Side-chain swaps in a minibinder against an RloB family protein

The target is an RloB family protein from Nocardiopsis.

Target sequence: MVATAARGMGQAYNRVWAVFDTDGADVRDLVARARREGIEPVPSTPTFETWLILHLDDHRAPLLSGAKAEKRLKALLPRWTKGATDFADFAEGLDRARTRAEKLPEGCDPCTSVHLLIRAVLRAG

Starting binder: RPPPKTPAARRRARDRLDRLRFLREALAEAVPEHARRTGAPPELVPRVTLLEELEAVLHLSPEGQWVVTVHN

Co-folded model of the target and the binder:
Amino acid sequence: MVATAARGMGQAYNRVWAVFDTDGADVRDLVARARREGIEPVPSTPTFETWLILHLDDHRAPLLSGAKAEKRLKALLPRWTKGATDFADFAEGLDRARTRAEKLPEGCDPCTSVHLLIRAVLRAG
Amino acid sequence: RPPPKTPAARRRARDRLDRLRFLREALAEAVPEHARRTGAPPELVPRVTLLEELEAVLHLSPEGQWVVTVHN
């Protein structure tokens, strides 16, 4: 993660965002290190599928693992296949996903910071 | 970066690209609506370009760009 993002900084980008899964691990040290290197971390717990789920459901119960997050998402949207996500299935829920993500405490299962990346881009523009 | 050689590595690369595409589409959905609500001129709204399966570039203004990377 860190080496790739540092390469991005060397190519004169104004800001670097690193999107990653925590898998439920404590990432406080990783986050602090990324920020010292000028990289803004964008974690999702357990995985990015948390962010996807929030488009479809106000899910607050622990997901426990990426595999279980995938199962939950599949249950909500049976046609979904990992690696082949169709944004049209989620587009209507985007604003709700942003609001739902705000309600999930950082460092908990589930949580996601993807909404903060979107907010930062909107404010910069 | 060497091409992914194992099935697991290929799946990880596919999943990263899928997430980058999703982020591109989410911003493409959110940015015009935000500009409309705030009255911002459409020509000043951010644009997103995918460079590789690992990176997306956000074009926020002529003077600056942000990069988003996705990791497993």

All structures and binding effects described here are computed predictions, not measurements.

Mutant 1. Does E25I+W66I+H71M gain or lose affinity for the target? Result: It loses predicted affinity. In the binder's third strand, Trp66 touches target Arg15, Trp17, Ala120, Val121 and Ala124, whereas Ile66 reaches only Val121. The binder shifts, though its Ile25 and Met71 keep the old contacts. Losing the broad ring is a plausible cause, but the swaps are not separated.

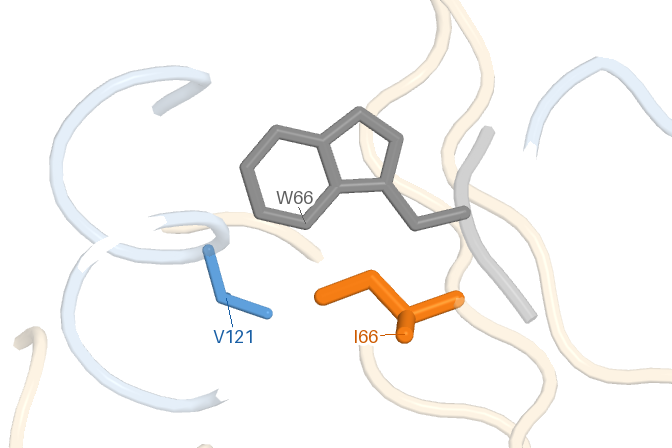
W66I near target Val121, with the old binder laid onto the new pose; the old side chain is gray, the new one orange and target residues blue. Dashes in these pictures mark polar contacts in a single prediction; the text follows the consensus of the predictions, so the two can differ.

Mutant 2. Would D18H+L27E+V68W be expected to raise or lower binding? Result: Lower it sharply, most likely. Originally, binder Asp18 hydrogen-bonds to target Thr85, Leu27 rests against target Ile118 and Val121, and Val68 meets target Trp17 and Leu117. The mutant cannot be placed reliably, so lost hydrogen bonds, buried charge and crowding are only possible explanations.

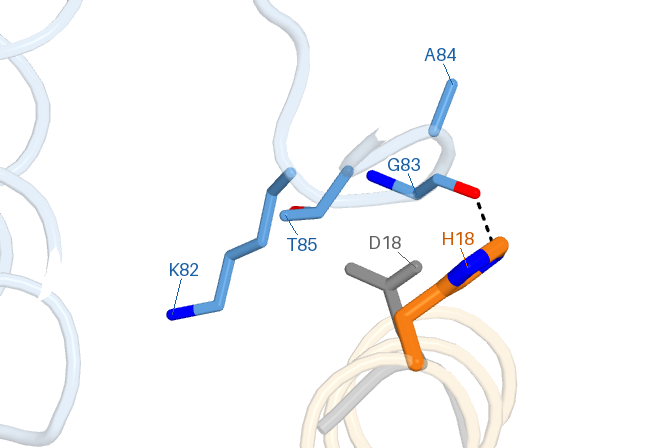
D18H beside target Lys82, Gly83, Ala84 and Thr85.

Mutant 3. Is P46I+E55D+V67P a help, a hindrance or neither? Result: A predicted hindrance. Binder Val67 pairs its backbone with target Arg15 and Trp17. Pro67, which has no amide hydrogen to donate, loses that pairing, and the binder moves. This probably matters, although binder Ile46 also loses a contact with target Gly125. Binder position 55 has no lasting contact either way.

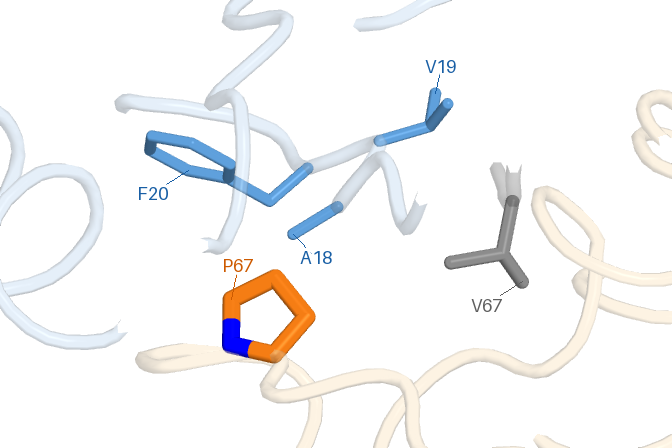
V67P with target Ala18, Val19 and Phe20, the old binder overlaid on the new pose.

Mutant 4. Does R19P bind better or worse than the best design so far? Result: Far worse, by prediction. From the binder's helix, Arg19 forms salt bridges with target Asp21 and Glu49 and leans on Phe48. No dependable complex emerges with proline, which removes the charge and may also distort the helix.

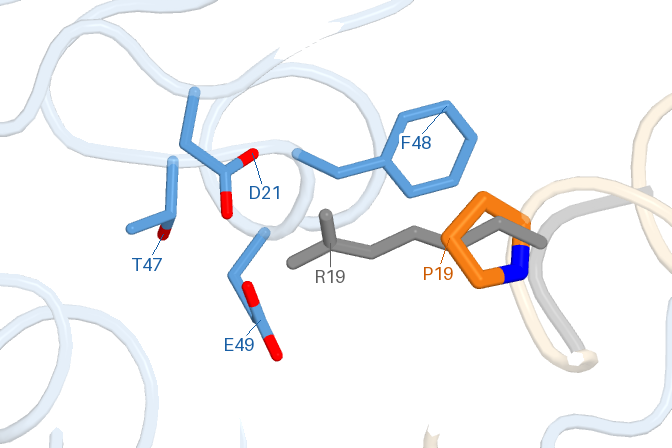
R19P near target Asp21, Thr47, Phe48 and Glu49.

Mutant 5. Is R19Q+E25R+L44G worse at binding than the best design so far? Result: Yes, it is predicted to be worse. In a shifted pose, binder Gln19 still touches target Phe48 but makes neither salt bridge. Binder Arg25 keeps the contact with target Phe87, and Gly44 gives up only a marginal one. Lost charge pairing is the likeliest cause, though it is not isolated.

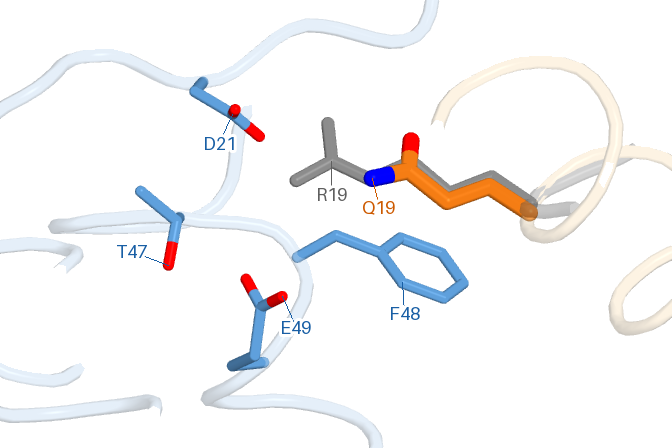
R19Q near target Asp21, Thr47, Phe48 and Glu49.

Mutant 6. Does A26E gain or lose affinity? Result: Neither; predicted affinity is about unchanged. Ala26 in the binder's helix touches only target Phe87. Glu26 also reaches target Leu94 and Ile118 and hydrogen-bonds to Trp51 and His55. The cost of partly burying a charge may cancel these gains, and the swap is not kept.

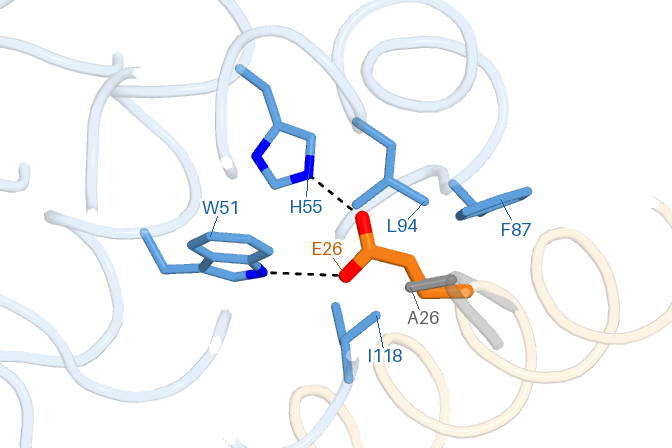
A26E among target Trp51, His55, Phe87, Leu94 and Ile118.

Mutant 7. Would R19Y+F22G+L27V be expected to raise or lower binding? Result: Most likely lower it a great deal. Binder Phe22 sits among target Phe48, Trp51, Leu52, His55, Thr85, Phe87 and Phe90. Glycine would leave this pocket empty, while the other swaps remove the binder's Arg19 charge and shorten its Leu27. With no trustworthy pose, the blame cannot be divided.

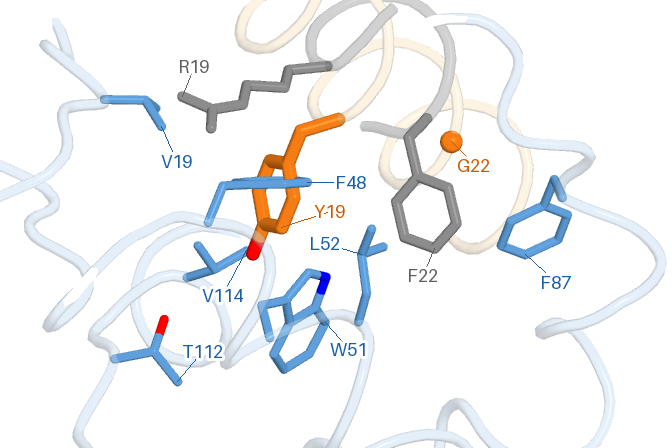
R19Y+F22G laid onto the earlier pose, with target residues including Phe48, Trp51, Leu52 and Phe87.

Mutant 8. What is the verdict on E25F: help, hindrance or neither? Result: A large predicted hindrance. Glu25 in the binder's helix lies against target Phe87. Another aromatic ring might seem a natural partner, yet the mutant finds no convincing placement. The old contact does not explain so large a loss.

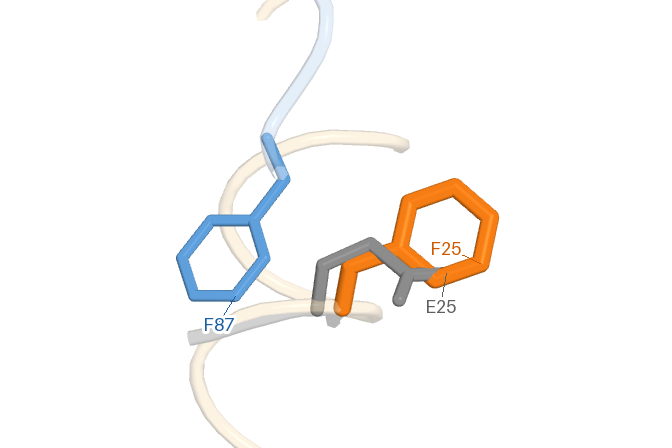
E25F beside target Phe87.

Mutant 9. Does F22M leave binding better or worse? Result: Worse, as modelled. Binder Met22 retains target Phe48, Thr85, Phe87 and Phe90 but loses Trp51, Leu52 and His55, and the binder shifts. This single swap suggests that the largely aromatic pocket prefers a broad, rigid ring to a flexible hydrophobic chain.

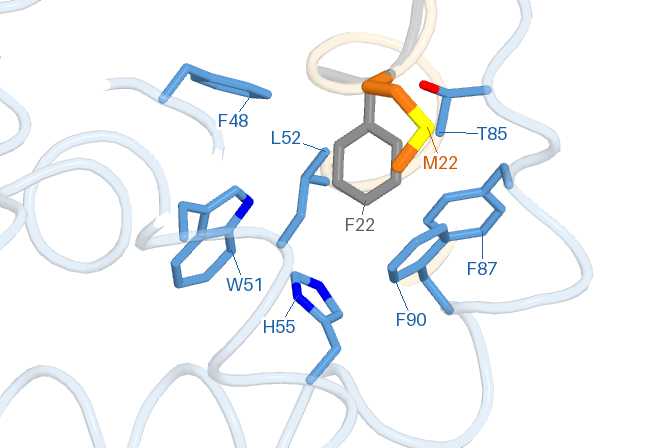
F22M among target Phe48, Trp51, Leu52, His55, Thr85, Phe87 and Phe90.

Mutant 10. Is R14M+L23E+E25D worse than the best design so far? Result: Yes, predicted binding is far worse. Binder Arg14, Leu23 and Glu25 touch target Gly83, Phe48 and Phe87 respectively, and the mutant has no reliable bound structure. A carboxylate beside target Phe48 may be costly, and aspartate suits helices poorly, but neither effect is isolated.

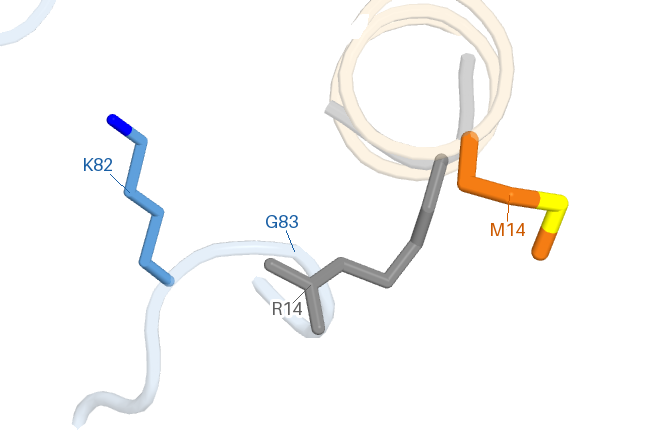
R14M laid onto the earlier pose, near target Lys82 and Gly83.

Mutant 11. Does Q65N gain or lose affinity? Result: It gains a great deal of predicted affinity and replaces the starting binder as the best design so far. Gln65, in the binder's third strand, only grazes target Tyr13, Asn14 and Arg15. With Asn65, the pose adjusts and a backbone hydrogen bond forms to target Asn14. Longer strand pairing may contribute, but a backbone bond alone does not explain a preference for this side chain.

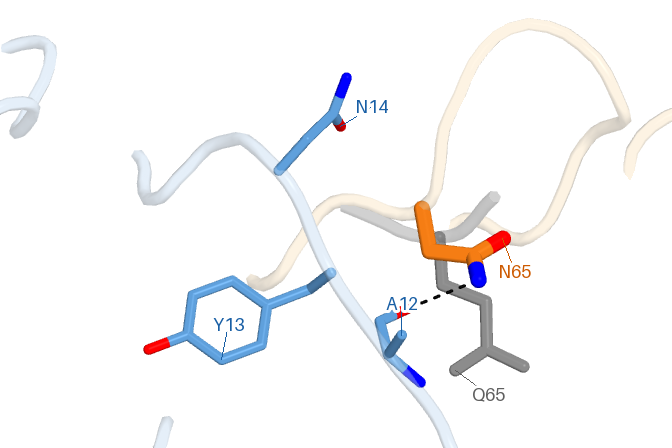
Q65N beside target Ala12, Tyr13 and Asn14.

Mutant 12. With Asn65 carried forward, would E29I be expected to raise or lower binding? Result: Lower it greatly, most likely. Glu29 in the binder's helix touches target Phe87 and Leu94, while Ile29 here meets only Phe87. Binder His71 also loses its packing against target Ala18. These modest changes do not readily explain the size of the drop.

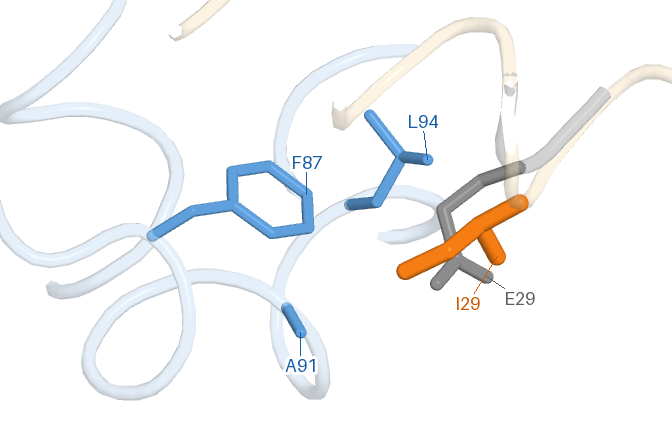
E29I near target Phe87, Ala91 and Leu94.

Mutant 13. Is N65M a help, a hindrance or neither? Result: A major predicted hindrance. Binder Met65 pairs its backbone with target Val19 instead of Asn14, and binder Val67 loses its bond to target Arg15. The strand appears to slip out of register, perhaps because methionine favors a more hydrophobic neighbor.

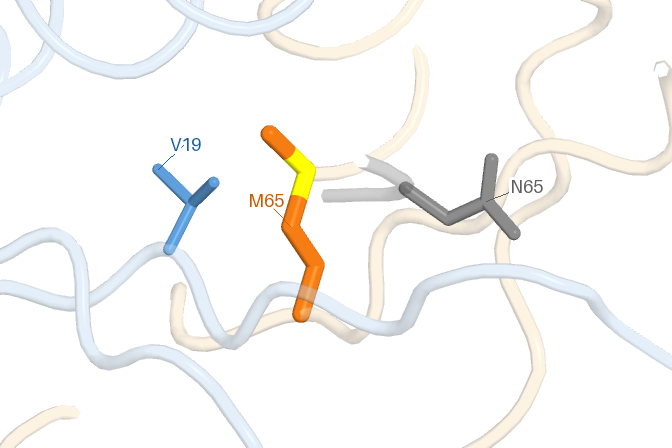
N65M beside target Val19, the old binder overlaid on the new pose.

Mutant 14. Does N65S leave binding better or worse? Result: Much worse, by prediction. Binder Ser65 keeps the backbone bond to target Asn14 and adds contact with Tyr13. The contacts do not explain the loss, but they show that this bond is not enough to reproduce asparagine's advantage.

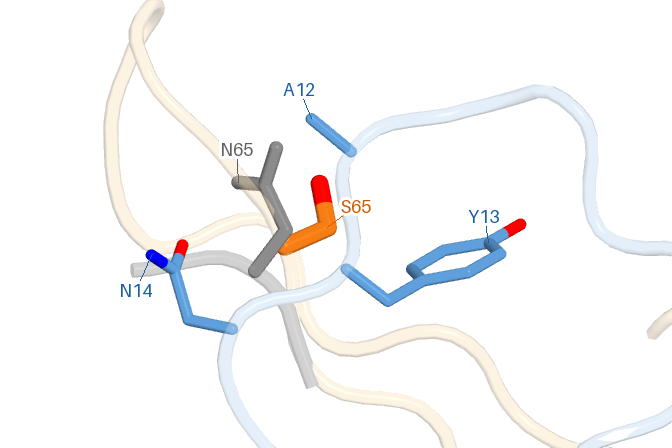
N65S beside target Ala12, Tyr13 and Asn14.

Mutant 15. Is E29I+L44D+N65Q worse than the best design so far? Result: Yes, computed binding is far worse. The binder shifts, and its Gln65 leaves target Asn14 to brush Val19 and Phe20. Binder Ile29 touches target Phe87, Ala91 and Leu94, while Asp44 skims target Gly125. Undoing Q65N probably hurts, although E29I also hurts on its own.

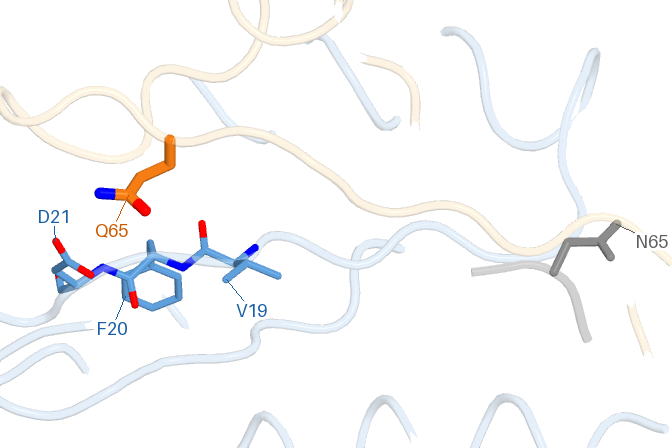
N65Q near target Val19, Phe20 and Asp21, the old binder overlaid on the new pose.

Mutant 16. Does E29I+L51D+V67A gain or lose affinity? Result: It gains predicted affinity, and all three swaps are carried forward. Binder Ala67 gives up target Val16 but keeps Tyr13 and the backbone bonds to Arg15 and Trp17. Binder Ile29 holds both target Phe87 and Leu94, Asp51 loses a faint contact with target Met9, and binder Leu58 now reaches target Tyr13. Since E29I alone is harmful, its companions seem to offset or alter its effect, but neither can be credited separately.

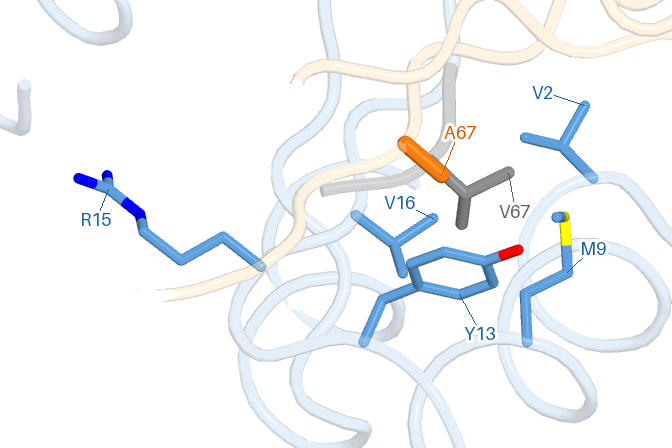
V67A with target Val2, Met9, Tyr13, Arg15 and Val16.

Mutant 17. Would E63A be expected to raise or lower binding? Result: Neither; it likely stays about the same. Glu63, in a binder loop, is only just in reach of target Asn14 and Ala124, and Ala63 grazes only the latter. This peripheral side chain seems to contribute little, and the swap is not kept.

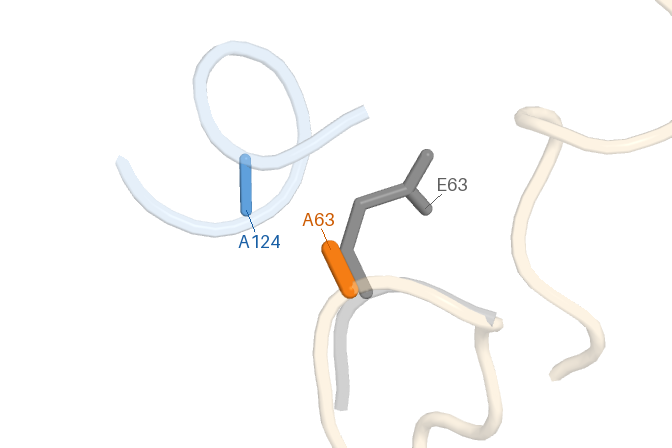
E63A near target Ala124.

Mutant 18. Does L23R+E25D+W66Y help binding, hinder it or neither? Result: It is predicted to hinder it severely, and no credible pose emerges. Binder Arg23 would put a charge where leucine meets target Phe48, and Asp25 would shorten the side chain against target Phe87. Binder Tyr66 offers a smaller ring to target Arg15, Trp17, Val121 and Ala124. Any of these could contribute.

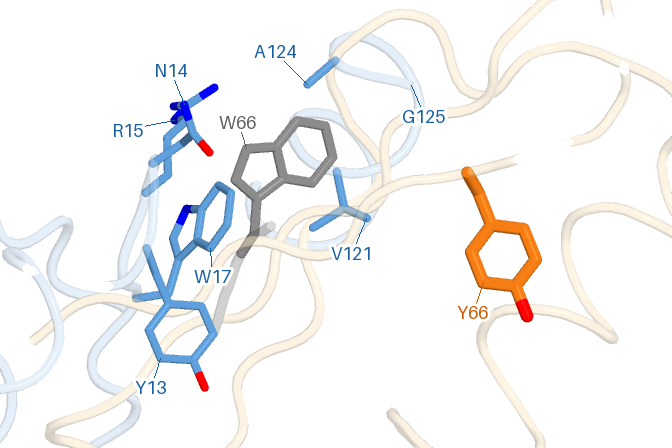
W66Y laid onto the earlier pose, with target residues including Arg15, Trp17, Val121 and Ala124.

The best design overall is mutant 16, which carries E29I+L51D+Q65N+V67A. Its interface is modelled with confidence, and it is predicted to bind far better than the starting binder.

Final sequence: RPPPKTPAARRRARDRLDRLRFLREALAIAVPEHARRTGAPPELVPRVTLDEELEAVLHLSPEGNWAVTVHN

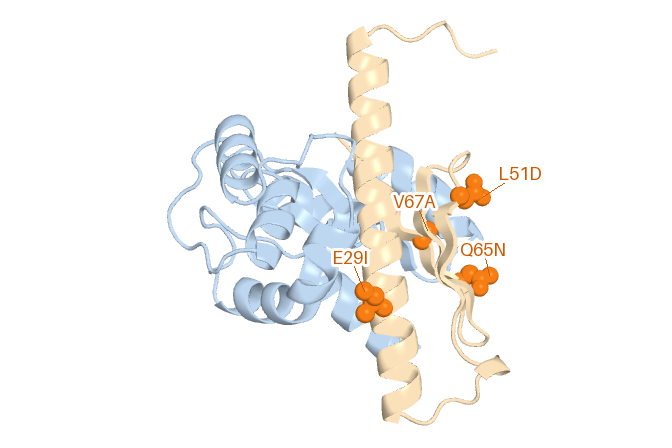
The final complex, with the target pale blue, the binder pale orange and the side chains that differ from the start as orange spheres.

The predictions favor a binder that holds this target with both a helix and a strand. On the helix, they favor an aromatic Phe22 in the pocket around target Phe48, Trp51 and Phe87, and a positive Arg19 facing target Asp21 and Glu49. Hydrogen-bonding Asp18 and hydrophobic Leu23 and Leu27 also appear useful on the binder, though they are changed only in combinations.

Along the strand, the predictions favor backbone pairing from binder positions 65, 67, 69 and 71 to the target stretch from Asn14 to Val19. Asparagine at 65 is strongly preferred to glutamine, serine or methionine. A broad tryptophan ring seems to suit 66, and valine or alanine preserves the pairing at 67.

In the binder, the predictions argue against proline at 19 or 67, loss of the ring at 22, phenylalanine at 25, E29I on its own and, more tentatively, charges at 23 or 27. Extra contacts alone, as with A26E and N65S, do not ensure better predicted binding.